# Mutating a nanobody against 8-oxo-dGTP diphosphatase

The target is an 8-oxo-dGTP diphosphatase from Bacteroidota.

Target sequence: MYIPILVTAAIIKKESKILIGKRAPNRHLAGYWEFPGGKMETGETPQECLKREIKEELGIIIKVNDFFMENEHQYDQKMIYLKAFECEYVSGEIVLKDHDQIEWVEVSEFVNFEFAAADIPFINALNGE

Starting nanobody, numbered sequentially like the target: QVQLVESGGGLVQAGGSLRLSCAASGFTLSDYMMAWFRRAPGKEREFVAAIIESWGLPFYTDSVKGRFTISRDHAKNTVSLQMNSLRPEDTAVYYCAAIRYRKDQDEPAYYWGQGTRVTVSA

In silico complex, binder last:
Amino acid sequence: MYIPILVTAAIIKKESKILIGKRAPNRHLAGYWEFPGGKMETGETPQECLKREIKEELGIIIKVNDFFMENEHQYDQKMIYLKAFECEYVSGEIVLKDHDQIEWVEVSEFVNFEFAAADIPFINALNGE
Amino acid sequence: QVQLVESGGGLVQAGGSLRLSCAASGFTLSDYMMAWFRRAPGKEREFVAAIIESWGLPFYTDSVKGRFTISRDHAKNTVSLQMNSLRPEDTAVYYCAAIRYRKDQDEPAYYWGQGTRVTVSA
């Protein structure tokens, strides 16, 4: 078994809506929806990682708040250790770089989207499950 | 140069305890994820536990949760693995590792110690 790869995810709130993104065609699980984030680099905190990744991927500034939930997801020969944080949208206009599409959605609208398997536990938790 | 030296291995009866230590030199612990791996006879090296200061709580493989505790001592630049309630299946060579994640690389960089043997008798 390999050490878990550390990945962060941002549950970005703007009023009552949450930001989700559709994975670009050249990515693994292309076409599936996810919470934006990315792999942690050595020497940064999860919060620094999220701010950096969100700015790189979407061009916006966020405030990272409380830890939300963690999940371990194994696929092939890798273990993904995923930490999700509650975040707030602060400023900036979204510029898509790694996502095909984004949507600001209510939790009740999640049923209309097909999410990546690693994000499903977060979807369930946000629905009160 | 990054160097890792493990110690504290030995023979112990099932149900017993051991404390492994990893002395690090050539780097500061806070700049790396520190981990313990083990290799049982006839098996591949497997992840046991890891600690990285910026993530808060440590990580453990399921089979050791509640029995093993990873910790670090910044003053001594050491990482330890307290192993309680040992079982025969914990028998392995235990390796200390320092791990760097890099954005432009598919794989993290690993620096390994030489290992310390733990034998748990029935």

All structures and binding outcomes here are computed predictions, not assay measurements.

## 1. Ala35Arg

Binder Ala35, in CDR1, has no consistent contact with the target. The predicted effect of Ala35Arg is unfavorable for binding. The variant cannot be placed on the target with confidence, so any explanation is tentative, but a long, charged side chain may not fit where a methyl group sat. The starting design remains the baseline.

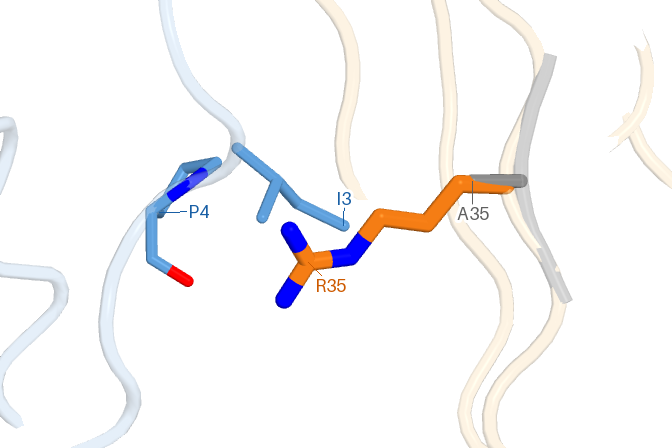
Ala35Arg overlaid on the baseline pose, with the old side chain gray, the new one orange, and target Ile3 and Pro4 blue. Dashes in these pictures mark polar contacts in a single prediction; some don't hold up in repeat predictions, and the text doesn't count them.

## 2. Tyr101Ile

In CDR3, Tyr101 hydrogen-bonds to the backbone of target Pro4 and uses its own backbone to bond with target Thr42. With Tyr101Ile, binding is expected to increase greatly over the baseline.

Isoleucine gives up the Pro4 bond but keeps those to Thr42 and also packs against that residue. Binder Ile52 now reaches Thr42 too, while binder Lys103 gains contacts with target Glu41 and Glu53. A compact, branched side chain probably lets the loop settle more closely. This variant becomes the baseline.

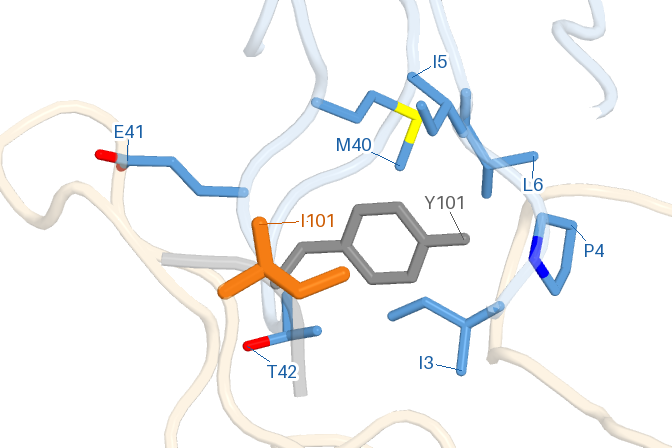
Tyr101Ile beside target Pro4, Met40, Glu41 and Thr42.

## 3. Ile101Asn + Lys103Arg

Binder Ile101 rests against target Thr42, and its CDR3 neighbor Lys103 forms salt bridges with target Glu53 and Glu56. For predicted binding, Ile101Asn + Lys103Arg is strongly detrimental, and the pair is discarded.

Asn101 keeps the backbone bonds but loses the packing. Arg103 bridges to target Glu41 and Glu56 and remains near the like-charged target Arg52. Lost nonpolar contact at 101 is a plausible cause, although the two effects cannot be separated.

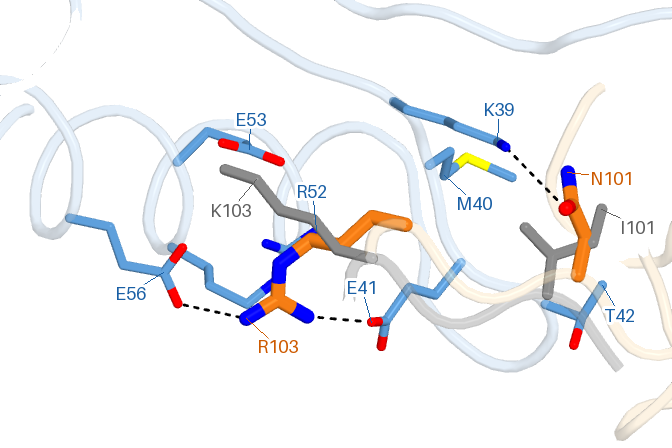
Ile101Asn + Lys103Arg with target Glu41, Thr42, Arg52, Glu53 and Glu56.

## 4. Ile101Val

This mutation removes one carbon from the binder side chain lying against target Thr42. Its computed effect is roughly neutral for binding. Valine preserves the bonds and packing at Thr42 and adds target Lys39, though binder Ile52 loses touch with Thr42. Either β-branched hydrophobic residue seems to suit the site, and the baseline keeps isoleucine.

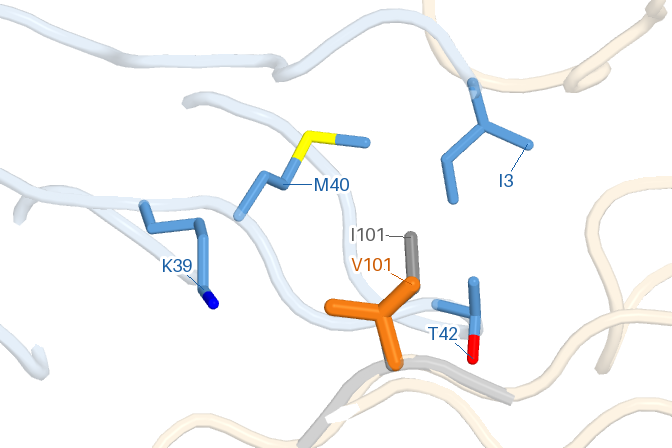
Ile101Val near target Lys39, Met40 and Thr42.

## 5. Ile52Val + Leu57Val

In CDR2, Ile52 contacts target Leu6 and Thr42, whereas Leu57 has no regular partner. Once both become valine, binding is expected to increase relative to the baseline.

Val52 retains only Leu6, and Val57 still makes no lasting contact. These contacts do not explain the gain, and neither mutation can be credited alone. Both are carried forward.

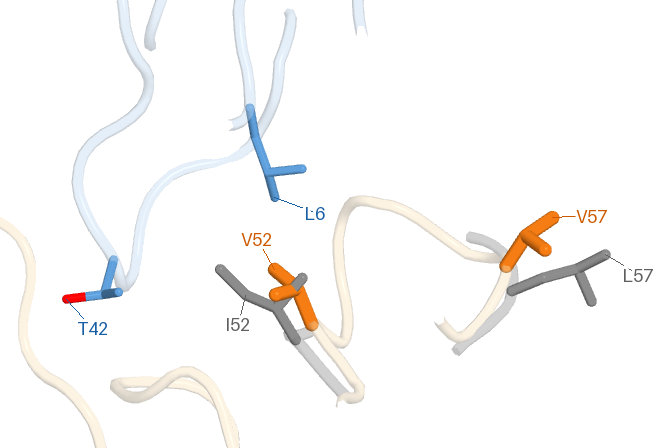
Ile52Val + Leu57Val with target Leu6 and Thr42.

## 6. Met33Asn

Met33, in CDR1, lies against target Ile3 and Pro4. For binding, Met33Asn is predicted to be severely detrimental. No reliable arrangement of the complex emerges, leaving the new contacts unknown. A short, polar amide is probably a poor replacement for flexible methionine on this hydrophobic patch. Met33 stays.

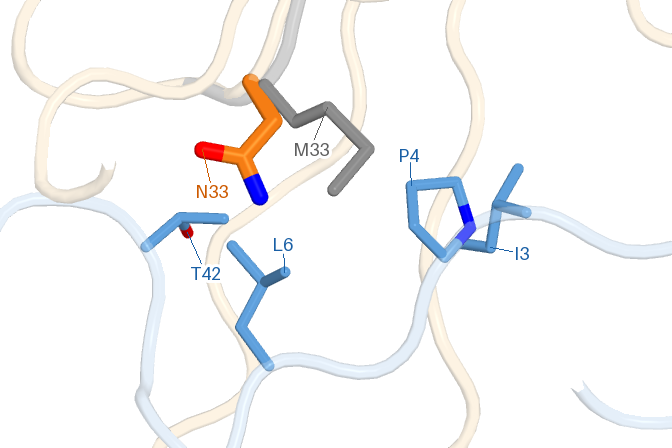
Met33Asn overlaid on the baseline pose, with target Ile3, Pro4, Leu6 and Thr42.

## 7. Tyr110Glu

Tyr110, in CDR3, packs against target Ile3. The modelled effect of Tyr110Glu is unfavorable for binding. Glutamate only grazes target Met1, and binder Met33 also loses its contact with Ile3. A carboxylate presumably cannot cover this nonpolar side chain as a ring does, so tyrosine is retained.

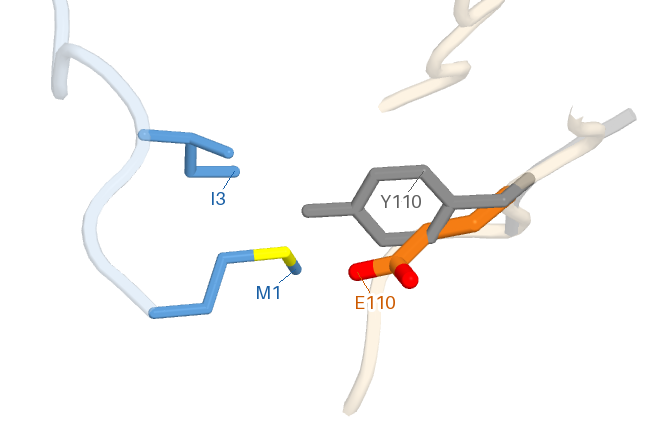
Tyr110Glu beside target Met1 and Ile3.

## 8. Ser30Tyr

Ser30, in CDR1, just brushes target Gly43. With Ser30Tyr, binding is expected to stay about level with the baseline. The larger residue makes only glancing contact with target Gly43 and Thr45, suggesting a rim position with room to spare. The mutation is not adopted.

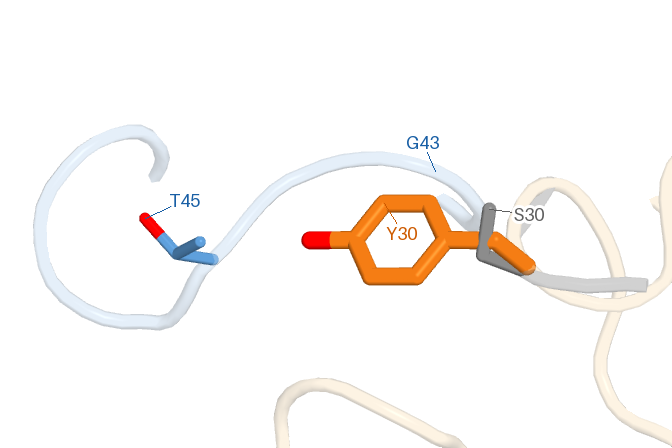
Ser30Tyr near target Gly43 and Thr45.

## 9. Ser54His + Trp55Val

In CDR2, Ser54 hydrogen-bonds to the backbone of target Glu44 and touches target Thr45. Binder Trp55 sits among target Leu6, Met40, Tyr81, Leu82 and Lys83, with its backbone bonded to Lys83. For predicted binding, Ser54His + Trp55Val is highly detrimental.

Both hydrogen bonds vanish: His54 keeps only Thr45, and Val55 only Met40. Binder Met33 also trades target Pro4 for Leu6. Valine probably leaves much of the indole's space empty, but histidine may share the blame. The baseline is unchanged.

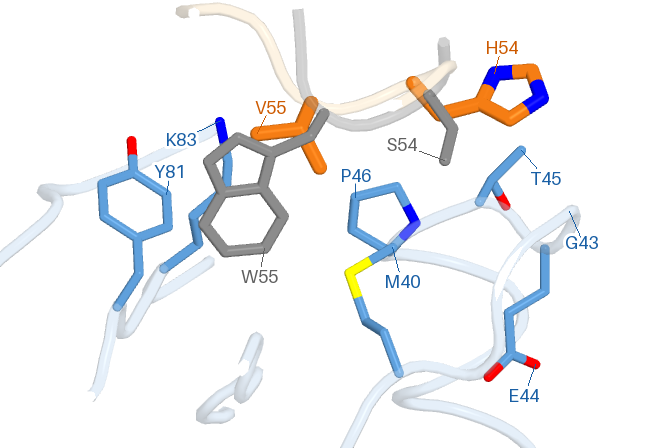
Ser54His + Trp55Val with target Met40, Glu44, Thr45, Tyr81 and Lys83.

## 10. Arg102Glu

Arg102, in CDR3, lightly touches target Glu41. Reversing its charge has an unfavorable predicted effect on binding. Glu102 makes the same marginal contact, so packing offers no explanation. Repulsion from Glu41 and other acidic target residues is a reasonable inference. Arginine stays.

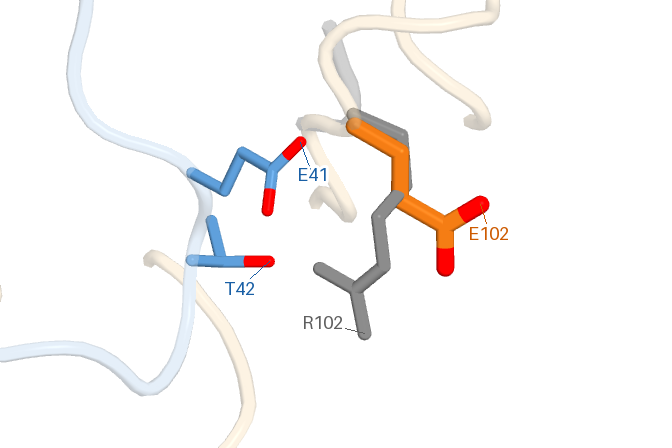
Arg102Glu beside target Glu41 and Thr42.

## 11. Ile101His + Arg102Trp

Binder Ile101 packs against target Thr42, while binder Arg102 skims target Glu41. Once histidine and tryptophan replace them, binding is expected to fall far below the baseline.

His101 holds the backbone bonds without the packing, and Trp102 remains at the fringe of Glu41. Like tyrosine and asparagine, histidine at 101 fails to pack on Thr42, which may explain the loss, although Trp102 could contribute. Neither mutation is kept.

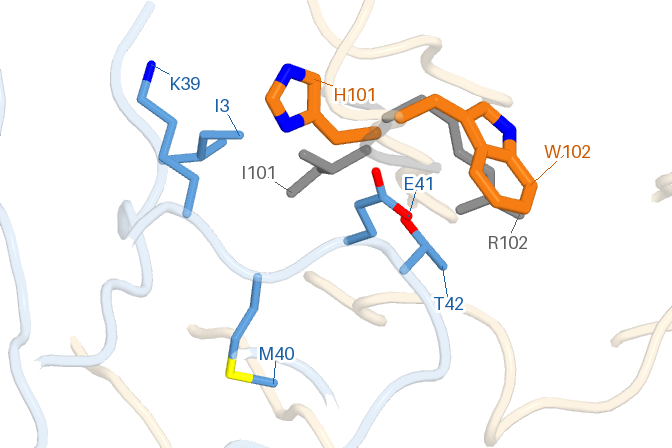
Ile101His + Arg102Trp with target Met40, Glu41 and Thr42.

## 12. Lys103Gln

Binder Lys103 contacts target Glu41 and forms salt bridges with target Glu53 and Glu56, close to target Arg52. For modelled binding, Lys103Gln is essentially neutral.

Glutamine loses the salt bridges but preserves the packing and backbone hydrogen bond with Glu41. Relief from Arg52 repulsion may offset the lost attraction. The baseline retains lysine.

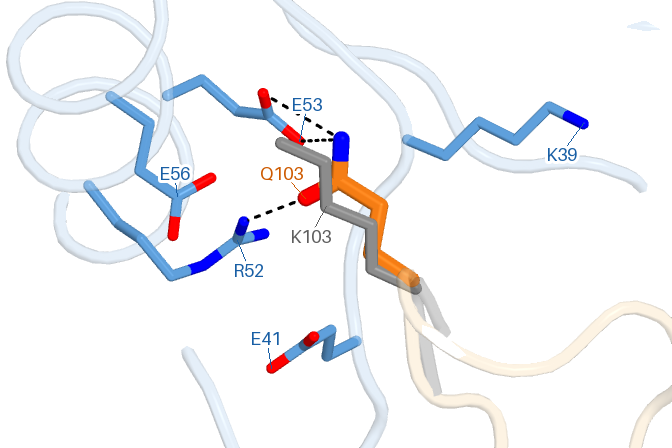
Lys103Gln among target Glu41, Arg52, Glu53 and Glu56.

## 13. Trp55Tyr

Binder Trp55 spans target Leu6, Met40 and Tyr81 through Lys83. The computed effect of Trp55Tyr is unfavorable for binding.

Tyrosine keeps Leu6 and Lys83 and adds a hydrogen bond to target Glu70, but loses Met40, Tyr81 and Leu82. The new polar bond apparently cannot repay the indole's broader packing. Tryptophan remains.

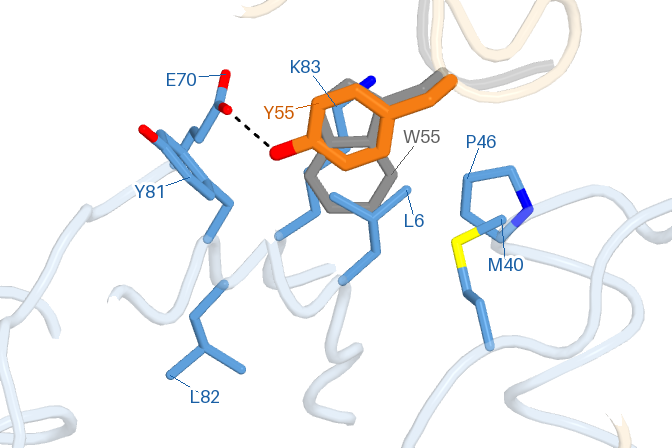
Trp55Tyr with target Leu6, Met40, Glu70, Tyr81 and Lys83.

## 14. Lys103Asn

Here a shorter amide replaces the binder lysine that pairs with target Glu53 and Glu56. With Lys103Asn, binding is expected to remain near the baseline.

Asparagine maintains the contacts with target Glu41 and hydrogen-bonds to Glu53 and the backbone of target Lys39. Together with Lys103Gln, this suggests that the salt bridges bring little net benefit. Lysine is again kept.

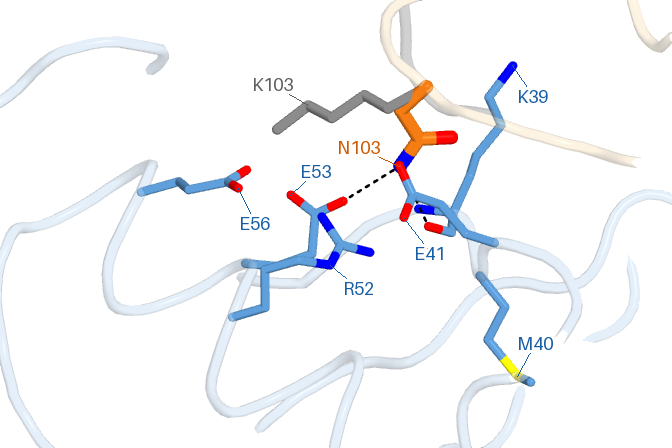
Lys103Asn near target Lys39, Glu41, Glu53 and Glu56.

## 15. Pro58Thr

Pro58, in CDR2, makes no sustained contact with the target. For binding, Pro58Thr is predicted to be beneficial.

Threonine makes none either, but its neighbors' contacts change. Binder Val52 gains target Met40, and binder Trp55 gains target Val7 and Thr8 while releasing Leu82. Binder Ser54 stops packing against target Thr45. Removing proline's backbone constraint may let the loop seat its tryptophan better. This variant becomes the baseline.

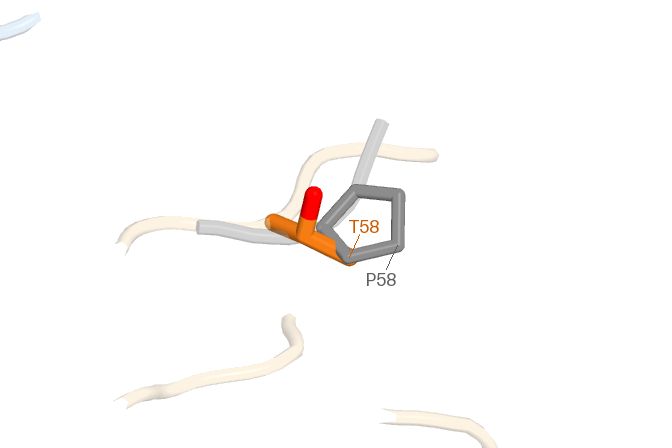
Pro58Thr, with no target residue close enough to be drawn.

## 16. Arg102Lys + Tyr110Phe

In the current baseline, binder Arg102 packs against target Glu41 and hydrogen-bonds to target Thr42, while binder Tyr110 only brushes target Met1 and Ile3. The predicted effect of Arg102Lys + Tyr110Phe is about neutral for binding.

Lys102 keeps the packing but loses the hydrogen bonds, and Phe110 sits more firmly against Met1 and Ile3. Both conservative changes may be harmless, or their effects may cancel. The baseline stands.

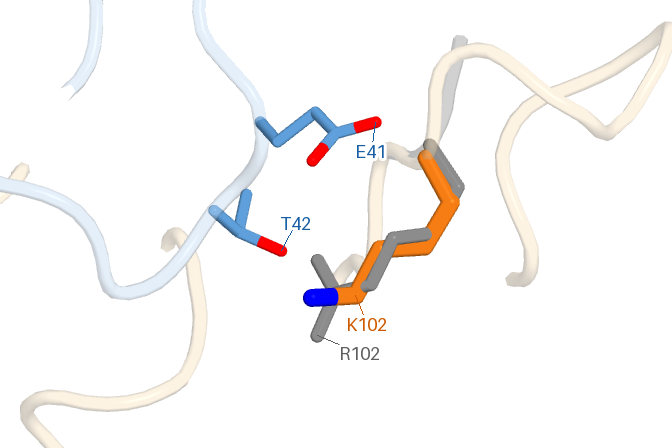
Arg102Lys beside target Glu41 and Thr42.

## The resulting design and what the target favors

The best design is variant 15, carrying Ile52Val + Leu57Val + Pro58Thr + Tyr101Ile. It is predicted to bind far better than the start, with a confidently modelled interface.

Final sequence: QVQLVESGGGLVQAGGSLRLSCAASGFTLSDYMMAWFRRAPGKEREFVAAIVESWGVTFYTDSVKGRFTISRDHAKNTVSLQMNSLRPEDTAVYYCAAIRIRKDQDEPAYYWGQGTRVTVSA

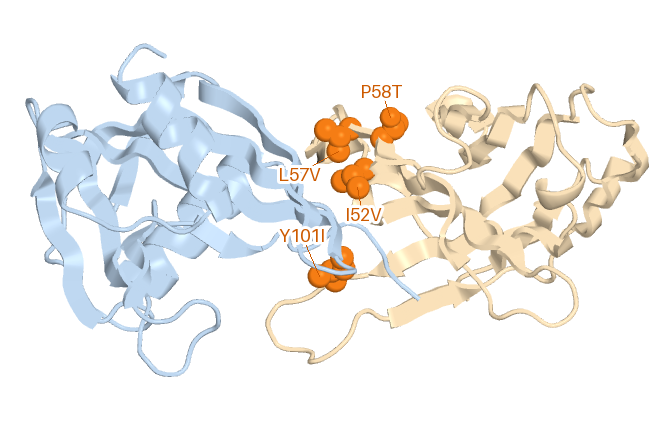
The final complex, with the target pale blue, the binder pale orange and side chains differing from the start as orange spheres.

The predictions favor three anchors. Binder position 55 prefers tryptophan, whose broad ring reaches target Leu6, Met40, Tyr81 and Lys83, in a loop with threonine at 58 and the jointly tested valines at 52 and 57. Binder position 101 prefers isoleucine or valine, which add packing to the backbone bonds with target Thr42. The target's N-terminal Met1, Ile3 and Pro4 favor a hydrophobic cover, including binder Met33, framework Phe37 and Phe47, and an aromatic ring at 110.

Elsewhere on the binder, position 30 tolerates tyrosine and 103 tolerates neutral amides. The predictions argue against arginine at 35, asparagine at 33, glutamate at 102 or 110, smaller residues at 55, and tyrosine or, less certainly, other polar side chains at 101.